The binder covers a patch of helices, strands and loops on the ribosomal protein L7AE from Bacillota, a surface that mixes hydrophobic side chains, charged groups and exposed backbone. All structures and binding verdicts here come from computation, not measurement.

The target: MAIDKLATATEKTVGFKQTKKAIEKGKAKLVFLAKDADDHIFNPLLELCQQKGVVYEIVDTMEQLGKASGIQVGAAAAAVIEE

The starting binder, a nanobody: EVQLVESGGGLVQAGESLRLSCAASGSISGLATMGWYRQPPGKQREGVAAINNRGNTIYAESVKGRFAISKANAKNTVYLQMNSLRPEDTAVYYCKVNQLRSDYWGQGTQVTVSS

Folding the sequences together gives this model.
Amino acid sequence: MAIDKLATATEKTVGFKQTKKAIEKGKAKLVFLAKDADDHIFNPLLELCQQKGVVYEIVDTMEQLGKASGIQVGAAAAAVIEE
Amino acid sequence: EVQLVESGGGLVQAGESLRLSCAASGSISGLATMGWYRQPPGKQREGVAAINNRGNTIYAESVKGRFAISKANAKNTVYLQMNSLRPEDTAVYYCKVNQLRSDYWGQGTQVTVSS
């Protein structure tokens, strides 16, 4: 799955604030959004990805995304940072 | 509801090319992101390529330079051109569409590359 790029990425962000900043600065190559994330987290990031033209992927749960990001808690969003 | 149908898979020799198609039916917005995934025998499904509504693309490192994703917006169809195929590209290839908060998957098409 594309989520494997997150697990092996050299540079990545995890969480709303880091991911939002990466998208805004044009550094996010691939963004992941958890389907069960709060609307106040999910919707702004989705809109930002569309506005900035960033490819995004939907992950079923925050638990799955957190695990793929290498953390022991759920994550609502994450991004792969690459040039 | 969105339905996705993949086609173009088959058996080929190493070094040959195949072109996969994924036709989407139903209500598709122009904001959709479309992509290809594959599941090699006995392995987890992995991402291959994706293209968004602006034409920006991303590829797995293992296929970069060999595969090309494109789309025909008027037909709601995404394509995967697979060149210089290798036996390790053998997998069931799935189309996926992200539309707003929803995702949709196709049934998969088998690609087999023999040496």

Numbering is sequential along each chain, not an antibody scheme. Each candidate is made from the running best, initially the starting binder, and its substitutions are kept only if predicted binding improves.

Binder Thr33 in CDR1 grazes target Val55 and Tyr56, while the backbone of Tyr59 in CDR2 hydrogen-bonds to target Lys5. Is predicted binding worse or better with T33Y and Y59E?

Result: Worse. The binder can no longer be placed reliably. Tyrosine adds bulk and glutamate adds charge, but their effects cannot be separated.

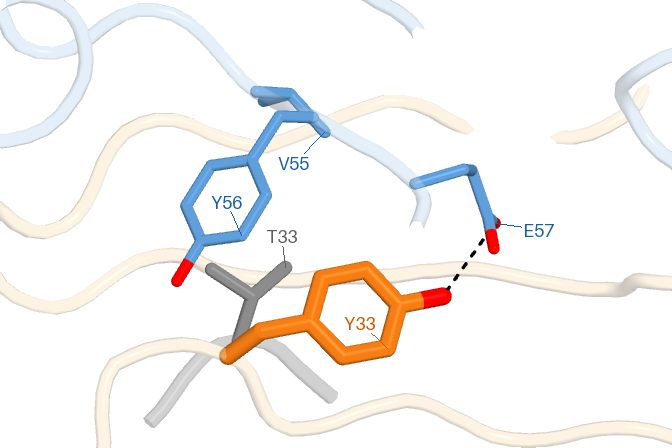
T33Y beside target Val55, Tyr56 and Glu57, with the old side chain gray, the new one orange and the target's residues blue. Only one of the repeated predictions is pictured each time, with dashes for its possible hydrogen bonds; some don't hold up in repeat predictions, and the text doesn't count them.

Binder Arg101 in CDR3 forms a salt bridge with target Asp39, hydrogen-bonds to the backbone of Lys35 and Ala37, and rests against Phe42. If I order R101Q, should I expect better or worse binding?

Result: Far worse, with no dependable modelled complex. Glutamine is shorter and neutral, so it probably cannot maintain that network.

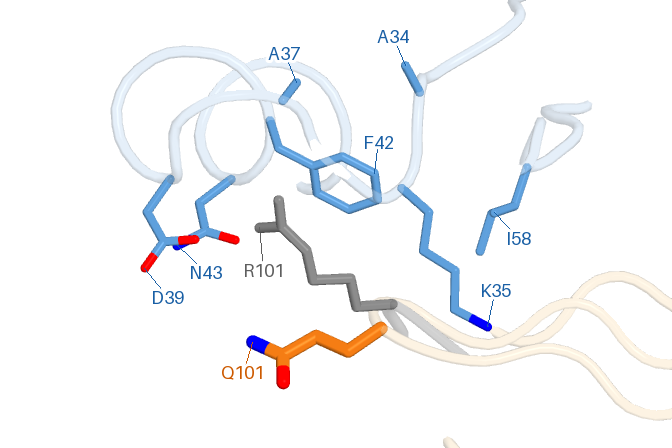
R101Q overlaid on the earlier pose, near target Lys35, Ala37, Asp39 and Phe42.

Binder Leu100 in CDR3 only brushes target Leu46, Gln50, Tyr56 and Ile58. Is the L100G candidate a stronger binder in the prediction?

Result: Yes, stronger, and it becomes the running best. Glycine makes little contact itself, but binder Thr33 now lies against target Tyr56, and Arg101 against target Lys35. Removing a loosely used side chain may let the loop settle.

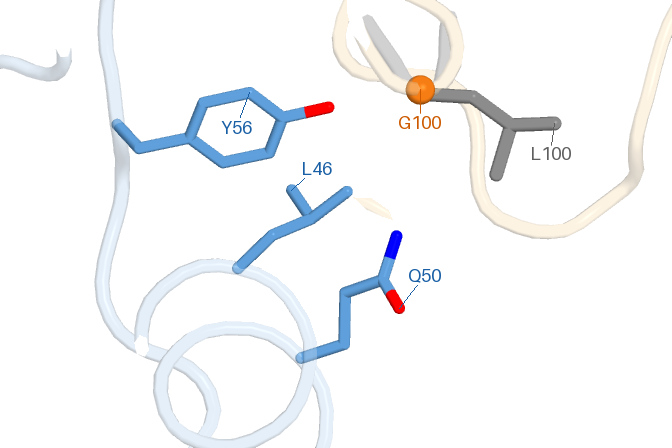
L100G near target Leu46, Gln50 and Tyr56.

With binder Thr33 resting against target Tyr56, does T33F reduce the predicted hold?

Result: Yes, the hold is reduced. The ring meets target Val55 and Tyr56, and binder Ala32 and Tyr37 gain packing with target Tyr56 and Glu57, respectively. However, binder Leu31 leaves target Gln50, suggesting that an aromatic ring here displaces CDR1.

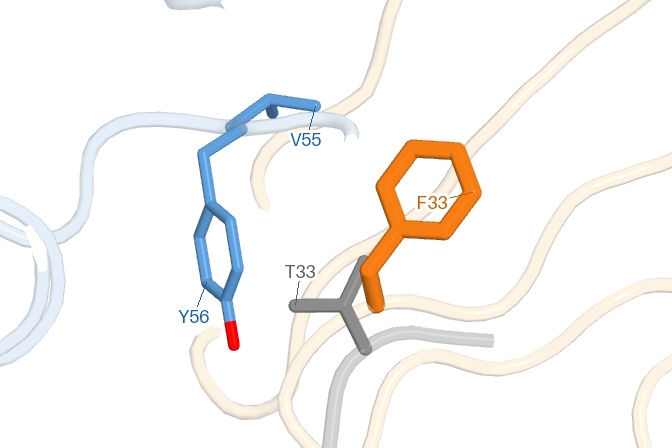
T33F beside target Val55 and Tyr56.

Binder Asn52 in CDR2 hydrogen-bonds to the backbone of target Gly53 and sits against Val55. Which way is N52L expected to shift affinity?

Result: Sharply downward, leaving the binder's placement uncertain. Leucine's side chain cannot make that hydrogen bond and is probably too bulky so near the target's backbone.

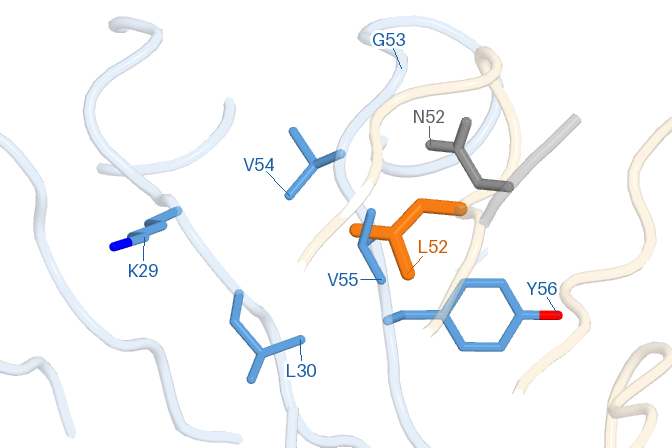
N52L overlaid on the earlier pose, near target Gly53, Val54 and Val55.

Binder Ala50 in CDR2 skims target Val55 and Glu57, and Arg101 engages target Lys35, Ala37, Asp39 and Phe42. Is modelled binding worse or better with A50T and R101L?

Result: Much worse, and no trustworthy complex emerges. Leucine lacks arginine's charge and hydrogen-bond donors, a likely cause, though A50T may contribute.

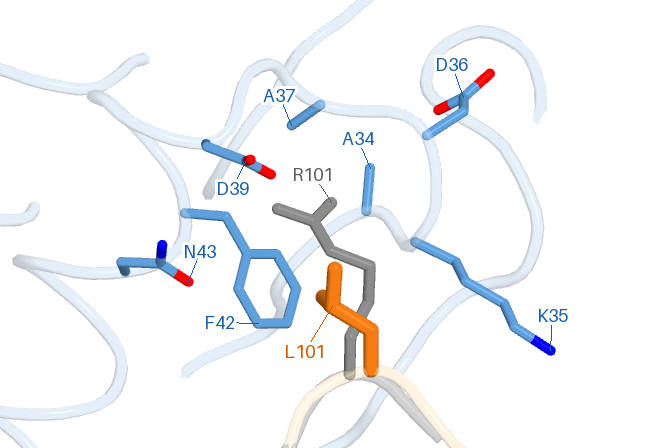
R101L overlaid on the earlier pose, near target Lys35, Ala37, Asp39 and Phe42.

I'm considering A50S, which adds a hydroxyl where the binder's alanine skims target Val55 and Glu57. Should I expect better or worse binding?

Result: Worse; predicted binding drops. Serine does hydrogen-bond to target Glu57, so the contacts don't explain the loss. Perhaps the bond fails to repay the cost of removing water from the hydroxyl.

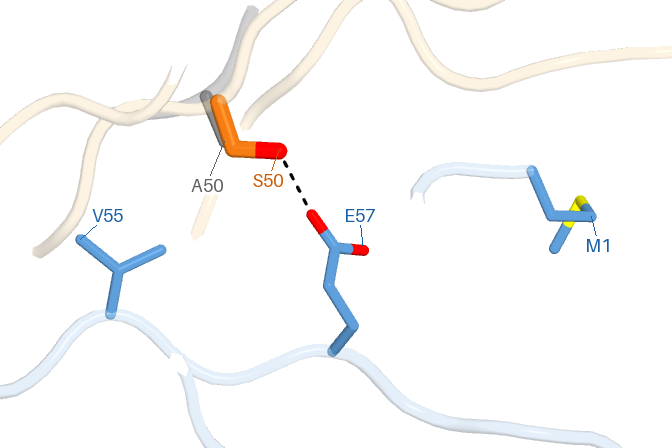
A50S near target Met1, Val55 and Glu57.

Binder Leu31 in CDR1 leans on target Gln50, and Arg101 pairs with target Asp39 while contacting Lys35, Ala37 and Phe42. Is a candidate with L31R and R101S predicted to bind more strongly?

Result: No, far more weakly, without a reliable binding arrangement. Serine is probably too short to reach arginine's partners; the share due to L31R is unknown.

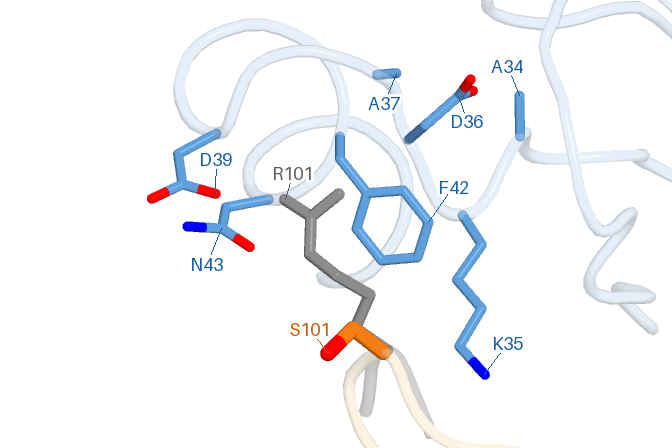
R101S overlaid on the earlier pose, near target Lys35, Ala37, Asp39 and Phe42.

Binder Asn98 in CDR3 nestles against target Tyr56 and Ile58. Does N98S reduce the modelled hold?

Result: Yes. Serine's backbone hydrogen-bonds to target Tyr56, but the packing is gone. Binder Lys96 also loses its hydrogen bond to the backbone of target Ile58, while binder Arg101 and Asp103 lose their packing and salt bridge, respectively, with target Lys35. Asparagine may brace the whole loop.

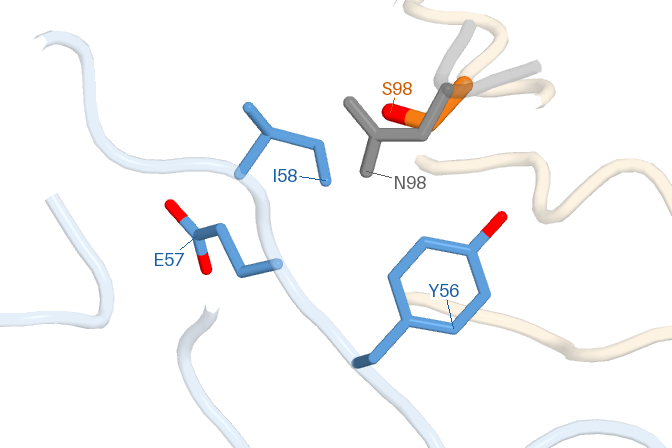
N98S beside target Tyr56, Glu57 and Ile58.

Binder Arg54 in CDR2 hydrogen-bonds to the backbone of target Gln51 and touches Gly53. Binder Asp103 in CDR3 forms a salt bridge with target Lys35 but lies near the like-charged Asp60. Which way do R54K and D103E shift predicted affinity?

Result: Upward, and both are carried forward. Lys54 keeps only the Gly53 contact. Glu103 trades the salt bridge for packing against target Ile58, with target Glu57 and Asp60 nearby.

Elsewhere, binder Asn52 closes on target Gly53, Asn53 hydrogen-bonds to the backbone of target Gln50, and Gly100's backbone bonds to target Tyr56. Binder Thr33 loses its packing with target Tyr56, and Lys96 and Asn98 lose their contacts with target Ile58. The loops seem to reseat favorably, but neither substitution can be credited alone.

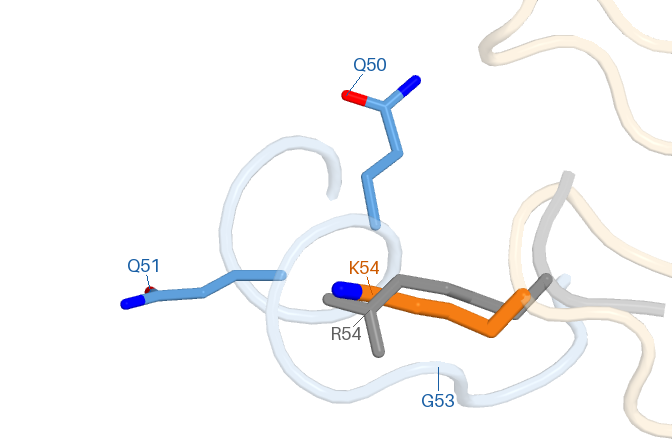
R54K near target Gln50, Gln51 and Gly53.

Binder Asn52 now touches target Gly53 and Val55, still hydrogen-bonding to the Gly53 backbone. Is computed binding worse or better with N52S?

Result: Far better, making this the running best. Serine preserves those contacts. Binder Thr33 returns to target Tyr56, Asn53 settles against target Gln50, and Lys54 hydrogen-bonds to the backbone of target Gln51. A smaller side chain that still donates the bond probably lets CDR2 fit more closely.

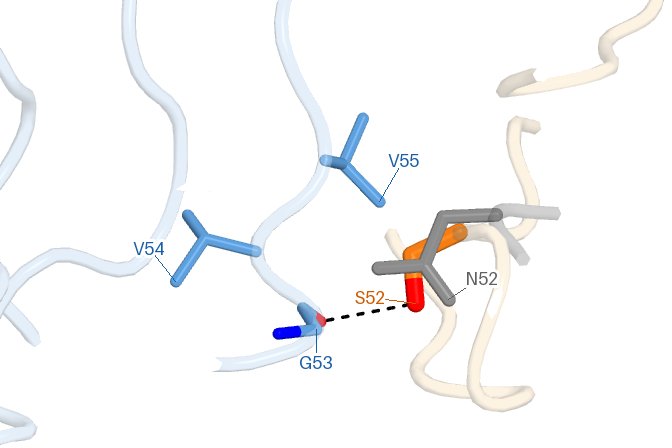
N52S beside target Gly53, Val54 and Val55.

Binder Ile51 in CDR2 makes only glancing contact with target Val55. If I order I51R, should I expect better or worse binding?

Result: Worse, by prediction. Arginine has the same faint contact, so the interface offers no explanation. This position usually faces a nanobody's core, where a charge could unsettle the loop.

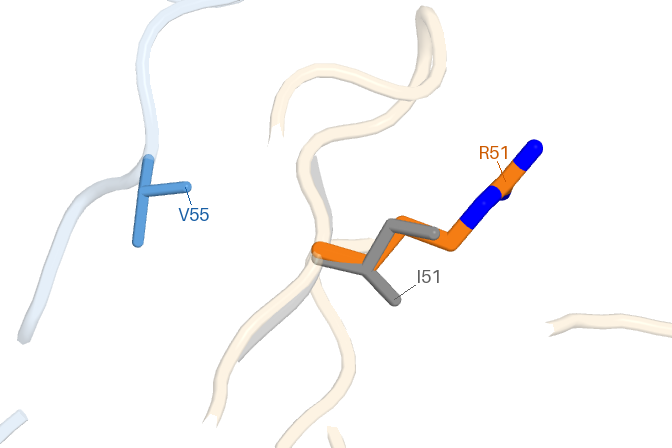
I51R near target Val55.

Binder Arg101 still links target Asp39, Phe42, Lys35 and Ala37. Is the R101H candidate expected to be a stronger binder?

Result: No, weaker. Histidine stays against target Phe42 and hydrogen-bonds to Asn43, but loses the salt bridge and backbone bonds. Its short, mostly neutral ring seems to replace only part of arginine's role.

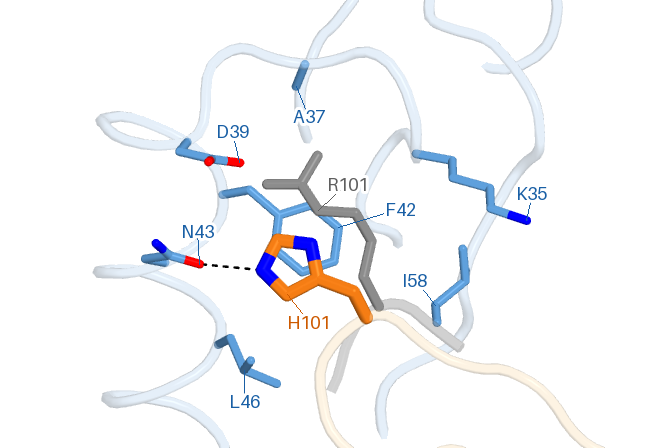
R101H near target Lys35, Ala37, Asp39, Phe42 and Asn43.

The backbone of binder Gly100 hydrogen-bonds to target Tyr56, and binder Glu103 lies against target Ile58, near Glu57 and Asp60. Do G100N and E103L reduce the predicted hold?

Result: Yes, greatly. Leu103 keeps the Ile58 contact without the charge repulsion, but Asn100 loses the backbone bond and only brushes its surroundings. Binder Arg101 also stops packing against target Lys35. New contacts from binder Thr33, Tyr37 and Asn98 do not compensate. A side chain at position 100 may disturb the loop, though E103L could share the blame.

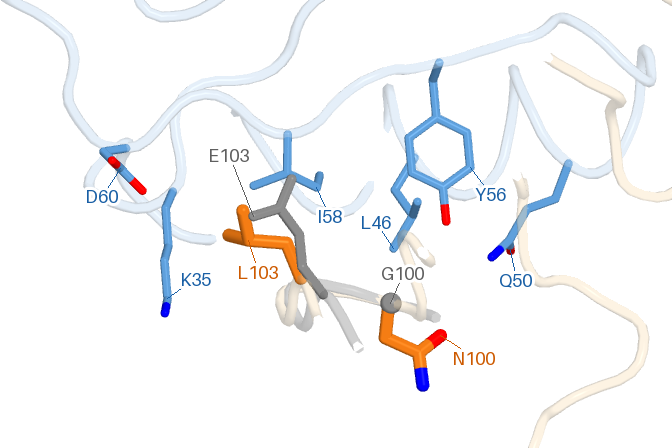
G100N and E103L among target Lys35, Leu46, Gln50, Tyr56, Ile58 and Asp60.

Binder Ser52 hydrogen-bonds to target Gly53 and fits against Gly53 and Val55, while binder Glu103 touches target Ile58. Which way do S52N and E103D, both starting residues, shift predicted affinity?

Result: Steeply downward. Asp103 regains the salt bridge with target Lys35, and binder Lys54 and Asn98 gain packing. But Asn52, though still hydrogen-bonded, no longer fits snugly against target Gly53, and binder Gly100 loses its bond to target Tyr56. Given the effect of N52S alone, reversing it probably explains much of the drop.

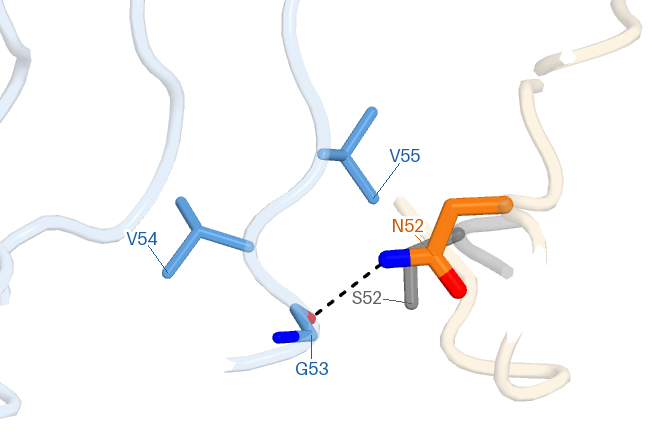
S52N beside target Gly53, Val54 and Val55.

Binder Ile51 remains at the fringe of target Val55. Is predicted binding worse or better with I51K?

Result: Worse. The contact is just as faint and explains nothing. As with arginine, a charge may be unwelcome within the binder's own fold.

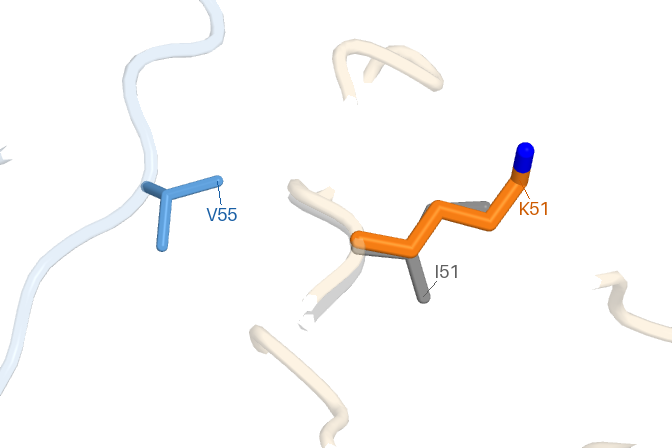
I51K near target Val55.

The overall best carries N52S, R54K, L100G and D103E. Its interface is modelled with confidence, and it is predicted to bind far better than the starting binder.

Its sequence: EVQLVESGGGLVQAGESLRLSCAASGSISGLATMGWYRQPPGKQREGVAAISNKGNTIYAESVKGRFAISKANAKNTVYLQMNSLRPEDTAVYYCKVNQGRSEYWGQGTQVTVSS

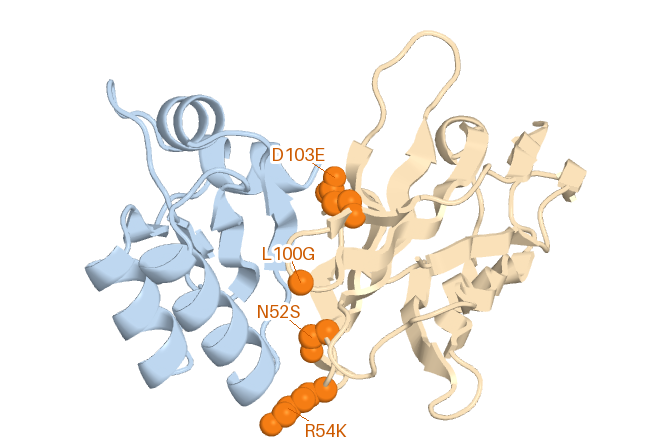
The final complex, with the target pale blue, the binder pale orange and side chains that differ from the start as orange spheres.

What does this target want from a binder?

The predictions favor arginine at binder position 101, long and charged enough to reach target Asp39 and the Lys35 and Ala37 backbone while lying against Phe42. They favor a small hydrogen-bond donor, serine, at 52, helping CDR2 meet the target backbone at Gln50, Gln51 and Gly53. Along the target strand from Tyr56 to Ile58, they favor glycine at binder 100 and asparagine at 98, with binder Lys96 paired to target Glu57. Binder Lys54 and Glu103 are supported only as a pair.

The predictions argue against replacing Arg101, against aromatic rings at binder 33, leucine at 52, serine at 50 or 98, and positive charges at 51. Overall, they favor loops that fit closely, and an added hydrogen bond or salt bridge does not by itself make a better design.